# Mutating a nanobody against Xylaria adenylate kinase

Target, adenylate kinase from Xylaria: MPSSEPETGKFAVIGVLGGPGSGKGTQCRLLAQMFKLEHISIGDVLREELKREGSAYAPIIEENMRAGTVGPKEITVAILKSHMLEASREGMDLFILDGFPRNLEQAQFFEETVAQIEFLIVLECPDAVLVDRLLPRERFDDNLENINKRIRTFRTTTSQVIDLFRMRGKVKTVNADNTIDVVHQQVVEILKSRQGGLKEAGRRETLE

Starting nanobody: EVQLVESGGGLVQAGGSLRLSCVASGITISNSFMAWYRQPPGNERDWVATISDDGITYADSVKGRFTVSRDNAKNTLYLQMNSLEPEDTATYYCWDVFNDIWGQGTLVTVSS

The predicted pose of the binder on its target:
Amino acid sequence: MPSSEPETGKFAVIGVLGGPGSGKGTQCRLLAQMFKLEHISIGDVLREELKREGSAYAPIIEENMRAGTVGPKEITVAILKSHMLEASREGMDLFILDGFPRNLEQAQFFEETVAQIEFLIVLECPDAVLVDRLLPRERFDDNLENINKRIRTFRTTTSQVIDLFRMRGKVKTVNADNTIDVVHQQVVEILKSRQGGLKEAGRRETLE
Amino acid sequence: EVQLVESGGGLVQAGGSLRLSCVASGITISNSFMAWYRQPPGNERDWVATISDDGITYADSVKGRFTVSRDNAKNTLYLQMNSLEPEDTATYYCWDVFNDIWGQGTLVTVSS
């Protein structure tokens, strides 16, 4: 069977979605500590780009924010692709995209231009648990309303993309109403069960 | 391979007009998120405008004077510049935003 393929077409990509308070960032970091994979937080790379000296993307992002327009999928995916290519040059071929895709347009454009998303890991919590994790103790009524709004915003913005991937059989749901360690074990089992290669992080190179 | 070639620059009197062209190969401009940038002599690059399937946006300094358009049959992006001022003097570049490909630029000089 032929084994030669283009660099970008060979990326193994997993998306991780979860509402505020679901622990998705923590789980992604733990996975990257354990396995040879690249954790890319979409929020972090966009914030980094806005701060990067000489960024040709930053003025456009800033203008979209000032005009109240939705951020363009082309910029988000271009920045993501750039980070993935950089990591690939350092030997990474498995990517965990933390907080991506956020909508159908991003998912479709990414799959057309970068790589297919192998599956989504969806960290699910009851709203009450998310509220309890997010609620500061000082002004309950004000904080509760804001927290419920954030949870609703997450659910309305991601539901279509999750439904699309679910129809393809490409959603792995994790019960995030558990301790960090229990959730971590569930996510590790998902990664170990996939059909692609999975390597330990910091694995010693052996000459034989 | 993607290539972008700007043309149409030159010397023009203040108040005059020029139309810049950006001819693309290796991409289809109608499906691309494109931008115009300019670099005044001795200065940083400034964003001028973007065009995508979501519409066109302009920097405040050029609104009402500059217009972006496309000719899909010629795979060409245009920048129509009217009411030119000396402050518009710069090398103008088109940019394929997703692929991060720049043209070589075309110089516009606006004399007073």

The site was mostly helical, running from target Tyr57 to Asn64 and from Lys73 to Lys81, and taking in Glu105, Phe109 and Thr113. Loops contributed Ala56 and Pro72. Numbering is sequential along each chain and follows no antibody scheme.

All structures and binding outcomes here were computed, and none was measured. Each variant was built from, and compared with, the best design so far, called the reference.

## Phe33Lys

Following Phe33Lys, the binder was predicted to bind much more weakly. In CDR1, Phe33 had rested against target Ile60, Pro72 and Glu74. The variant had no reliable pose, so its contacts were unknown, but a flexible, charged lysine probably suited this largely nonpolar patch poorly. The starting design remained the reference.

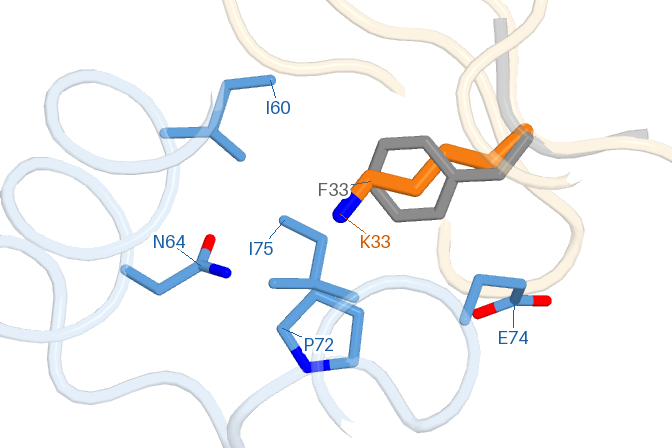
Phe33Lys laid onto the earlier pose near target Ile60, Pro72, Glu74 and Ile75, with the old side chain gray, the new one orange and target residues blue. The close-ups each come from a single predicted structure, whose polar contacts are dashed; the text goes by what most predictions agree on, which may be fewer bonds.

## Val97Ala

The Val97Ala variant's predicted affinity was far higher, and it became the reference. This CDR3 position kept its backbone hydrogen bond to target Tyr57 but gave up valine's packing against Tyr57 and Ile75. Elsewhere, binder Trp47 lost contact with target Glu63, and binder Asp60 lost its salt bridge to target Arg66. Binder Glu44 and Asp54 came near the like charges of target Glu53 and Glu105, respectively.

These changes did not explain the gain. One possibility is that the branched valine had crowded the interface, and alanine let it settle.

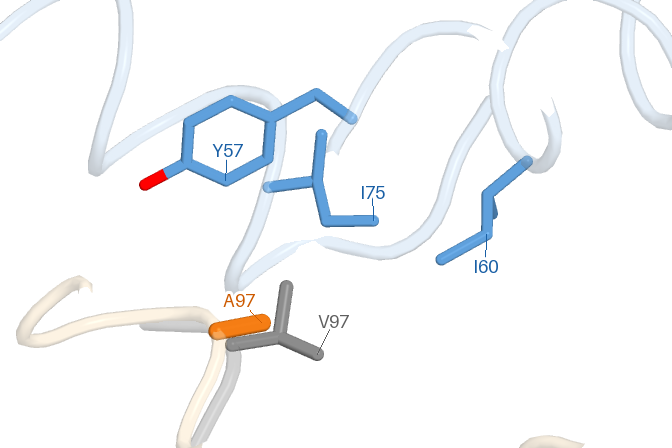
Val97Ala beside target Tyr57, Ile60 and Ile75.

## Thr28Asp and Asn31Thr

The computed effect of Thr28Asp with Asn31Thr was about neutral, and neither was kept. Both lay in CDR1, where position 28 had no lasting target contact with either side chain, and position 31 only grazed target Glu74 before and after.

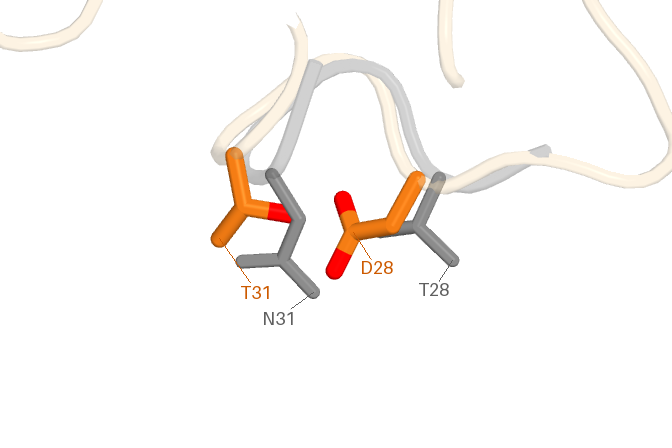
Thr28Asp and Asn31Thr, with no target residue close enough to draw.

## Asn31Ser, Phe98Pro and Asp100Gly

After Asn31Ser, Phe98Pro and Asp100Gly, predicted binding was much weaker, and the set was dropped. No dependable pose emerged. Binder Asn31 and Asp100 had only brushed the target, whereas Phe98 in CDR3 had lain against target Glu74, Val77, Ala78, Phe109 and Thr113. Losing that ring was the likeliest cause, although proline's rigidity and glycine's flexibility could also have disturbed the loop.

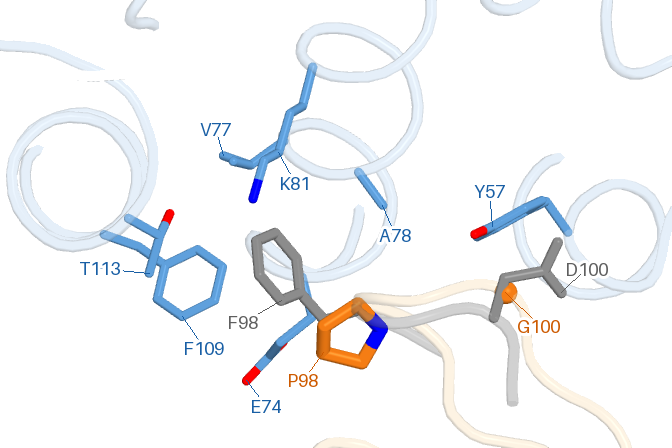
Phe98Pro and Asp100Gly with target Tyr57, Glu74, Val77, Ala78, Phe109 and Thr113.

## Thr57Lys, Asn99Leu and Asp100Asn

With Thr57Lys, Asn99Leu and Asp100Asn, modelled affinity rose, and all three entered the reference. Binder positions 57 in CDR2 and 99 in CDR3 made no persistent contact before or after. Position 100 went from skimming target Tyr57 to packing against it. A neutral amide may sit more easily by an aromatic ring than a carboxylate does, but no mutation was tested separately.

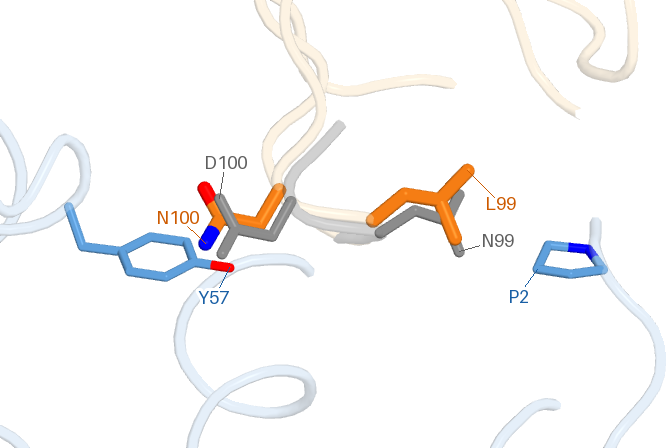
Asp100Asn and Asn99Leu with target Pro2 and Tyr57.

## Phe33Tyr, Lys57Arg and Phe98Tyr

Together, Phe33Tyr, Lys57Arg and Phe98Tyr had a strongly unfavorable predicted effect and were discarded. Both tyrosines retained the phenylalanines' contacts, which at position 33 now included target Ile75. Binder Tyr98 added a hydrogen bond to target Lys81, and binder Arg57 formed a salt bridge with target Glu63, while binder Thr50 lost its packing on target Ile60.

The contacts hardly accounted for so large a drop. Burying a hydroxyl costs hydration and takes space, which may have outweighed the new polar bonds.

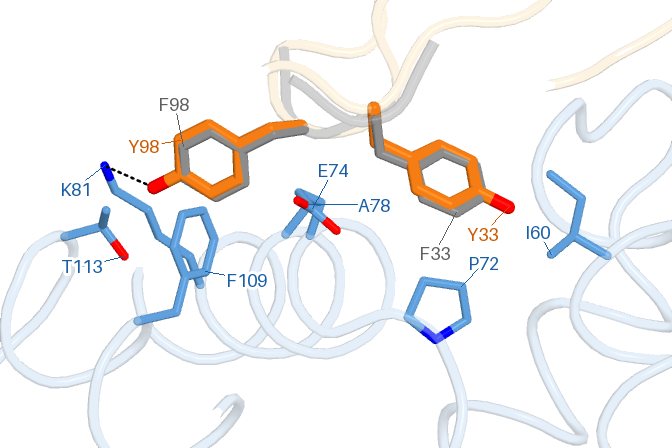
Phe33Tyr and Phe98Tyr among target Ile60, Pro72, Glu74, Lys81 and Phe109.

## Asp54Ile and Asn100Thr

Following Asp54Ile and Asn100Thr, the binder was expected to bind far more weakly, so the reference stood. In CDR2, Ile54 removed a like-charge pairing with target Glu105 but made no stable contact of its own. Binder Thr100 exchanged packing on target Tyr57 for a hydrogen bond. That packing may have mattered, or either branched residue may have strained its loop; the contacts left the cause open.

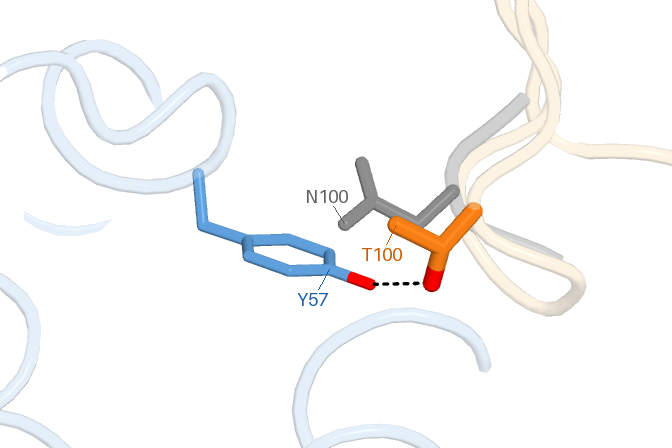
Asn100Thr beside target Tyr57.

## Asn31Phe, Asp53Leu and Phe98Thr

Predicted affinity was lower with Asn31Phe, Asp53Leu and Phe98Thr, and none was carried forward. Binder Phe31 stayed at the fringe of target Glu74. In CDR2, Leu53 lost aspartate's salt bridge to target Lys73, along with its potentially repulsive approach to Glu74. Binder Thr98 made only glancing contacts with target Tyr57, Glu74, Ala78 and Phe109, apparently too small to cover the ring's footprint. Either loss could have contributed.

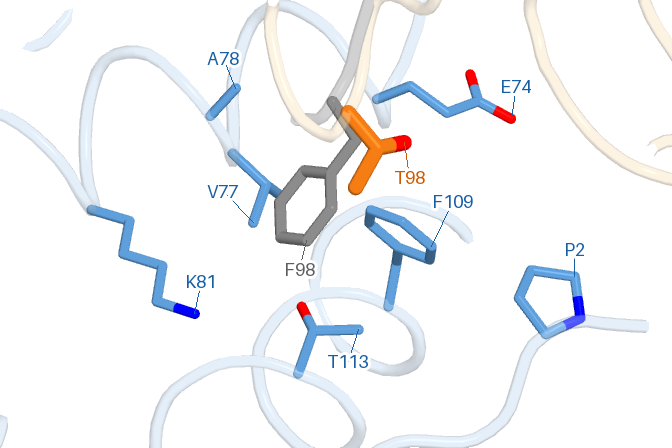
Phe98Thr facing target Glu74, Val77, Ala78, Phe109 and Thr113.

## Phe33Trp, Asp54Lys and Trp95Ile

The modelled effect of Phe33Trp, Asp54Lys and Trp95Ile was very unfavorable, and the variant was set aside. It could not be placed confidently on the target. Binder Lys54 might in principle have complemented target Glu105, but the other mutations reshaped the nonpolar core. One enlarged the ring at position 33, and the other removed the CDR3 tryptophan that had covered target Ala56, Tyr57 and Ile60.

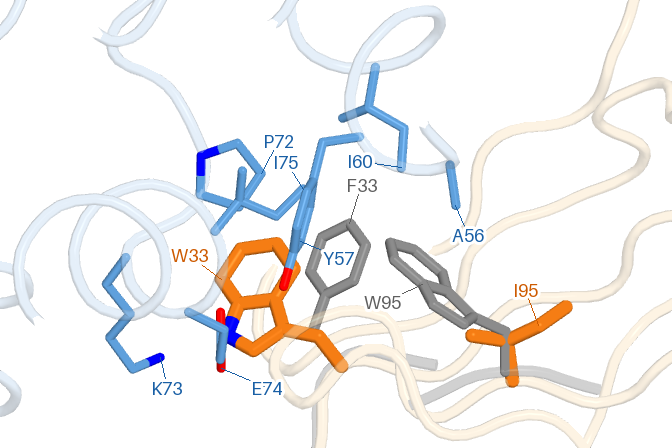
Phe33Trp and Trp95Ile laid onto the earlier pose near target Ala56, Tyr57, Ile60, Pro72 and Ile75.

## Asn31Arg and Thr50Asn

After Asn31Arg and Thr50Asn, the binder was predicted to bind more strongly, and this variant became the reference. Binder Arg31 touched target Glu74 only lightly, as asparagine had, and formed no salt bridge. In CDR2, Asn50 lost threonine's packing against target Ile60. The contacts therefore offered no explanation, and neither mutation could be credited alone.

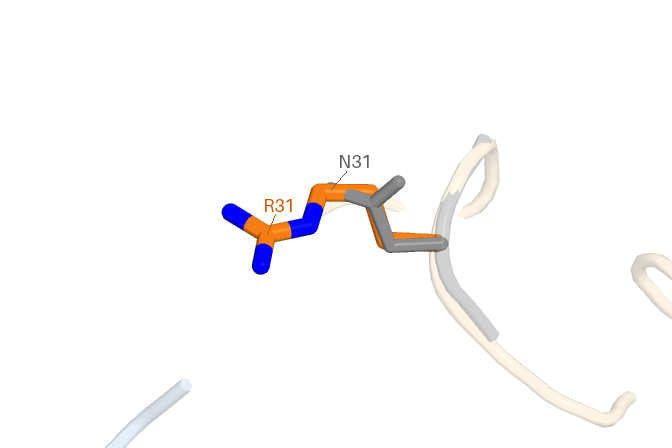
Asn31Arg, with no target residue near enough to be shown.

## Asp53Trp

The Asp53Trp variant's computed affinity was far lower, and the aspartate stayed. Tryptophan gave up the salt bridge to target Lys73 and lay against target Glu105 instead. The like-charge pairings of binder Asp53 with target Glu74 and binder Asp54 with target Glu105 both disappeared, evidently without compensating.

This single mutation suggested that a small acid suits this charged edge better than a bulky ring. The earlier Leu53 variant had also lost the bridge yet fell less, so tryptophan's size probably added to the cost.

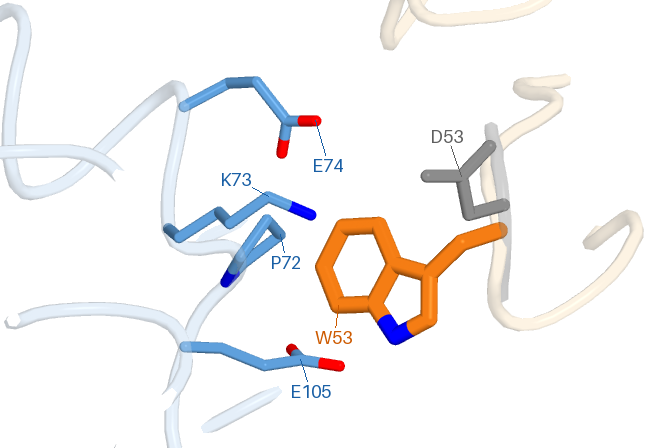
Asp53Trp among target Pro72, Lys73, Glu74 and Glu105.

## Phe33Leu, Trp95Phe and Phe98Gly

Phe33Leu, Trp95Phe and Phe98Gly had a sharply unfavorable effect on predicted binding and were not kept. Binder Leu33 still met target Pro72 and Glu74 but no longer reached Ile60 or Ile75. Binder Phe95 held target Ala56 and Tyr57 but also lost Ile60. Gly98 merely brushed target Glu74 and Ala78, and binder Asn100 slipped off target Tyr57. Shrinking all three aromatic residues probably left too much nonpolar surface uncovered.

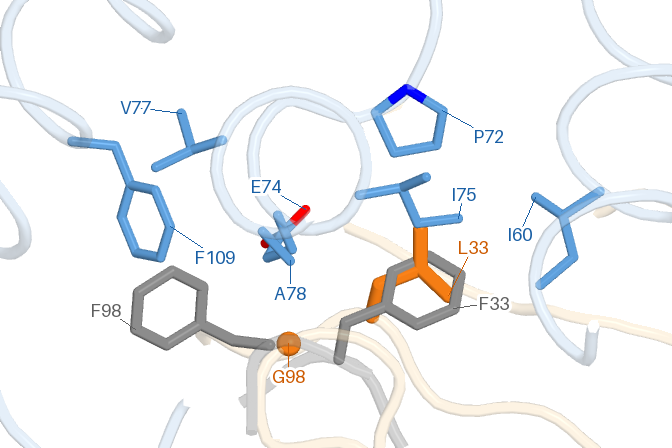
Phe33Leu and Phe98Gly with target Ile60, Pro72, Glu74, Ile75, Ala78 and Phe109.

## Arg31Tyr, Asp53Ala and Phe98Thr

Following Arg31Tyr, Asp53Ala and Phe98Thr, modelled binding was weaker, leaving the reference unchanged. Binder Tyr31 remained marginal to target Glu74, Ala53 could not pair with target Lys73, and Thr98 again only skimmed the surface that phenylalanine had covered. The result echoed the Leu53 variant, but with positions 53 and 98 again changed together, their costs could not be separated.

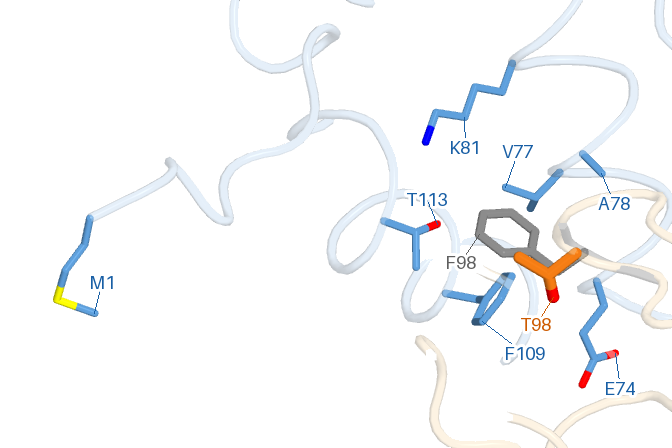
Phe98Thr near target Glu74, Val77, Ala78, Lys81, Phe109 and Thr113.

## Phe33Asp and Ala97Val

With Phe33Asp and Ala97Val, expected affinity was much lower, and both were rejected. No trustworthy pose was found. Binder Asp33 would have put a negative charge by nonpolar target Ile60, Pro72 and Ile75 and acidic Glu74. Binder Ala97, which by now packed against target Ile75, reverted to the valine that had fared worse earlier. Both changes plausibly hurt.

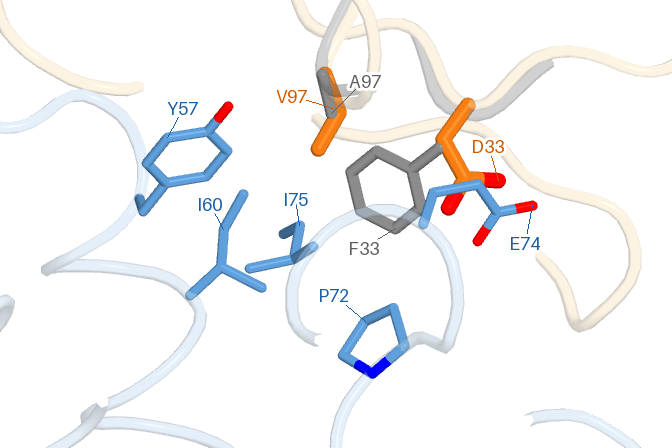
Phe33Asp and Ala97Val laid onto the earlier pose near target Tyr57, Ile60, Pro72, Glu74 and Ile75.

## Gly26Phe

The predicted effect of Gly26Phe was essentially nil, and glycine was retained. Neither residue at this CDR1 position held any contact with the target, so the added ring seemingly had nothing to pack against.

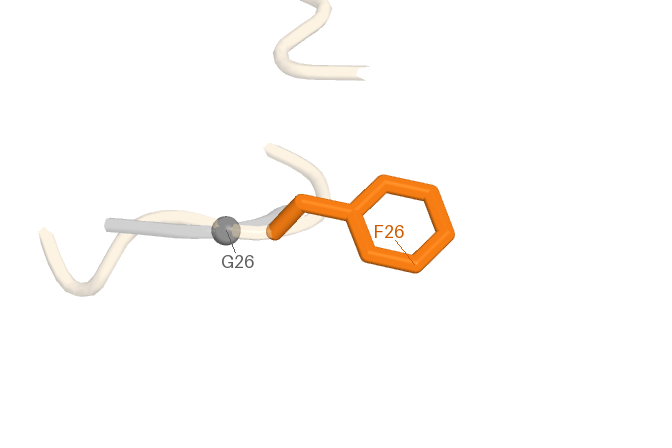
Gly26Phe, with no target residue within drawing range.

## Phe33Leu, Lys57Thr and Phe98Ser

After Phe33Leu, Lys57Thr and Phe98Ser, the binder was predicted to bind far more weakly, and the reference was kept. Binder Leu33 again fell short of target Ile60 and Ile75, while Ser98 only grazed target Glu74, Ala78 and Phe109. Binder Thr57 packed on target Glu63, where lysine had lightly touched Glu63 and Asn64, and binder Asn50 gained contact with target Ile60. These additions apparently could not replace the two rings.

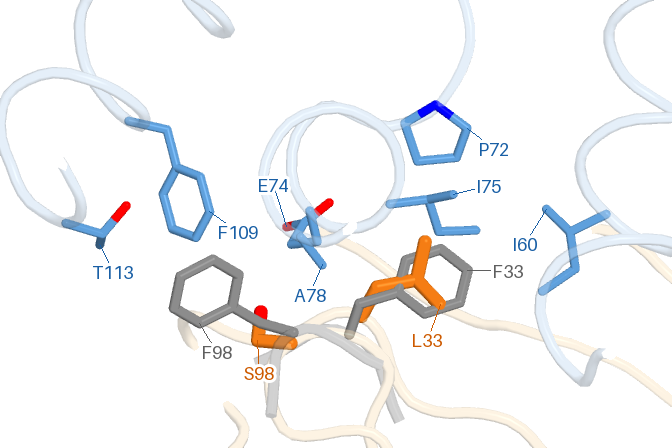
Phe33Leu and Phe98Ser with target Ile60, Pro72, Glu74, Ile75, Ala78 and Phe109.

## Arg31Leu

The Arg31Leu variant's computed affinity was about the same, so arginine stayed. Leucine, like arginine, barely reached target Glu74. Positive charge at binder position 31 thus seemed unnecessary, which cast doubt on it as the source of the earlier gain with Thr50Asn.

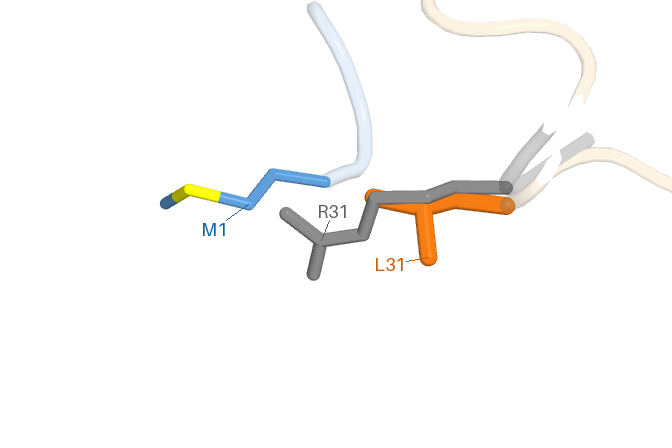
Arg31Leu with target Met1.

## What this target wants from a binder

The best design carried Asn31Arg, Thr50Asn, Thr57Lys, Val97Ala, Asn99Leu and Asp100Asn. Its modelled interface was confident, and it was predicted to bind far better than the starting nanobody.

Final sequence: EVQLVESGGGLVQAGGSLRLSCVASGITISRSFMAWYRQPPGNERDWVANISDDGIKYADSVKGRFTVSRDNAKNTLYLQMNSLEPEDTATYYCWDAFLNIWGQGTLVTVSS

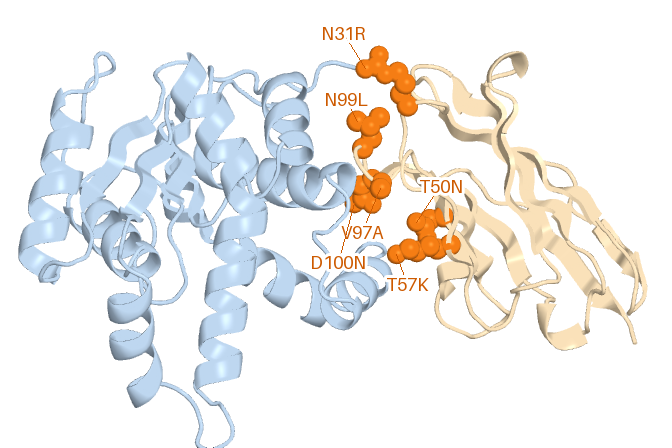
The whole final complex, with the target pale blue, the binder pale orange and side chains that differ from the start as orange spheres.

The predictions favored an aromatic core: binder Phe33 on target Ile60, Pro72, Glu74 and Ile75; Trp95 on target Ala56, Tyr57 and Ile60; and Phe98 on target Glu74, Val77, Ala78, Phe109 and Thr113. Every variant that altered these residues fared worse, although only Phe33Lys was tested alone. Framework Tyr37 and Trp102 of the binder also met target Ala56, and Trp47 met target Pro59, but none was varied.

Around that core, the predictions favored a small alanine at binder position 97, with its backbone hydrogen-bonded to target Tyr57, and an aspartate at 53 to pair with target Lys73. Less certainly, they favored Asn100 against target Tyr57. Binder positions 26, 28 and 31 appeared tolerant.

The changes to avoid, by these predictions, were charge at binder position 33, smaller or more polar replacements for the core rings, and extra bulk at 53 or 97. New hydrogen bonds and salt bridges did not by themselves signal better predicted binding.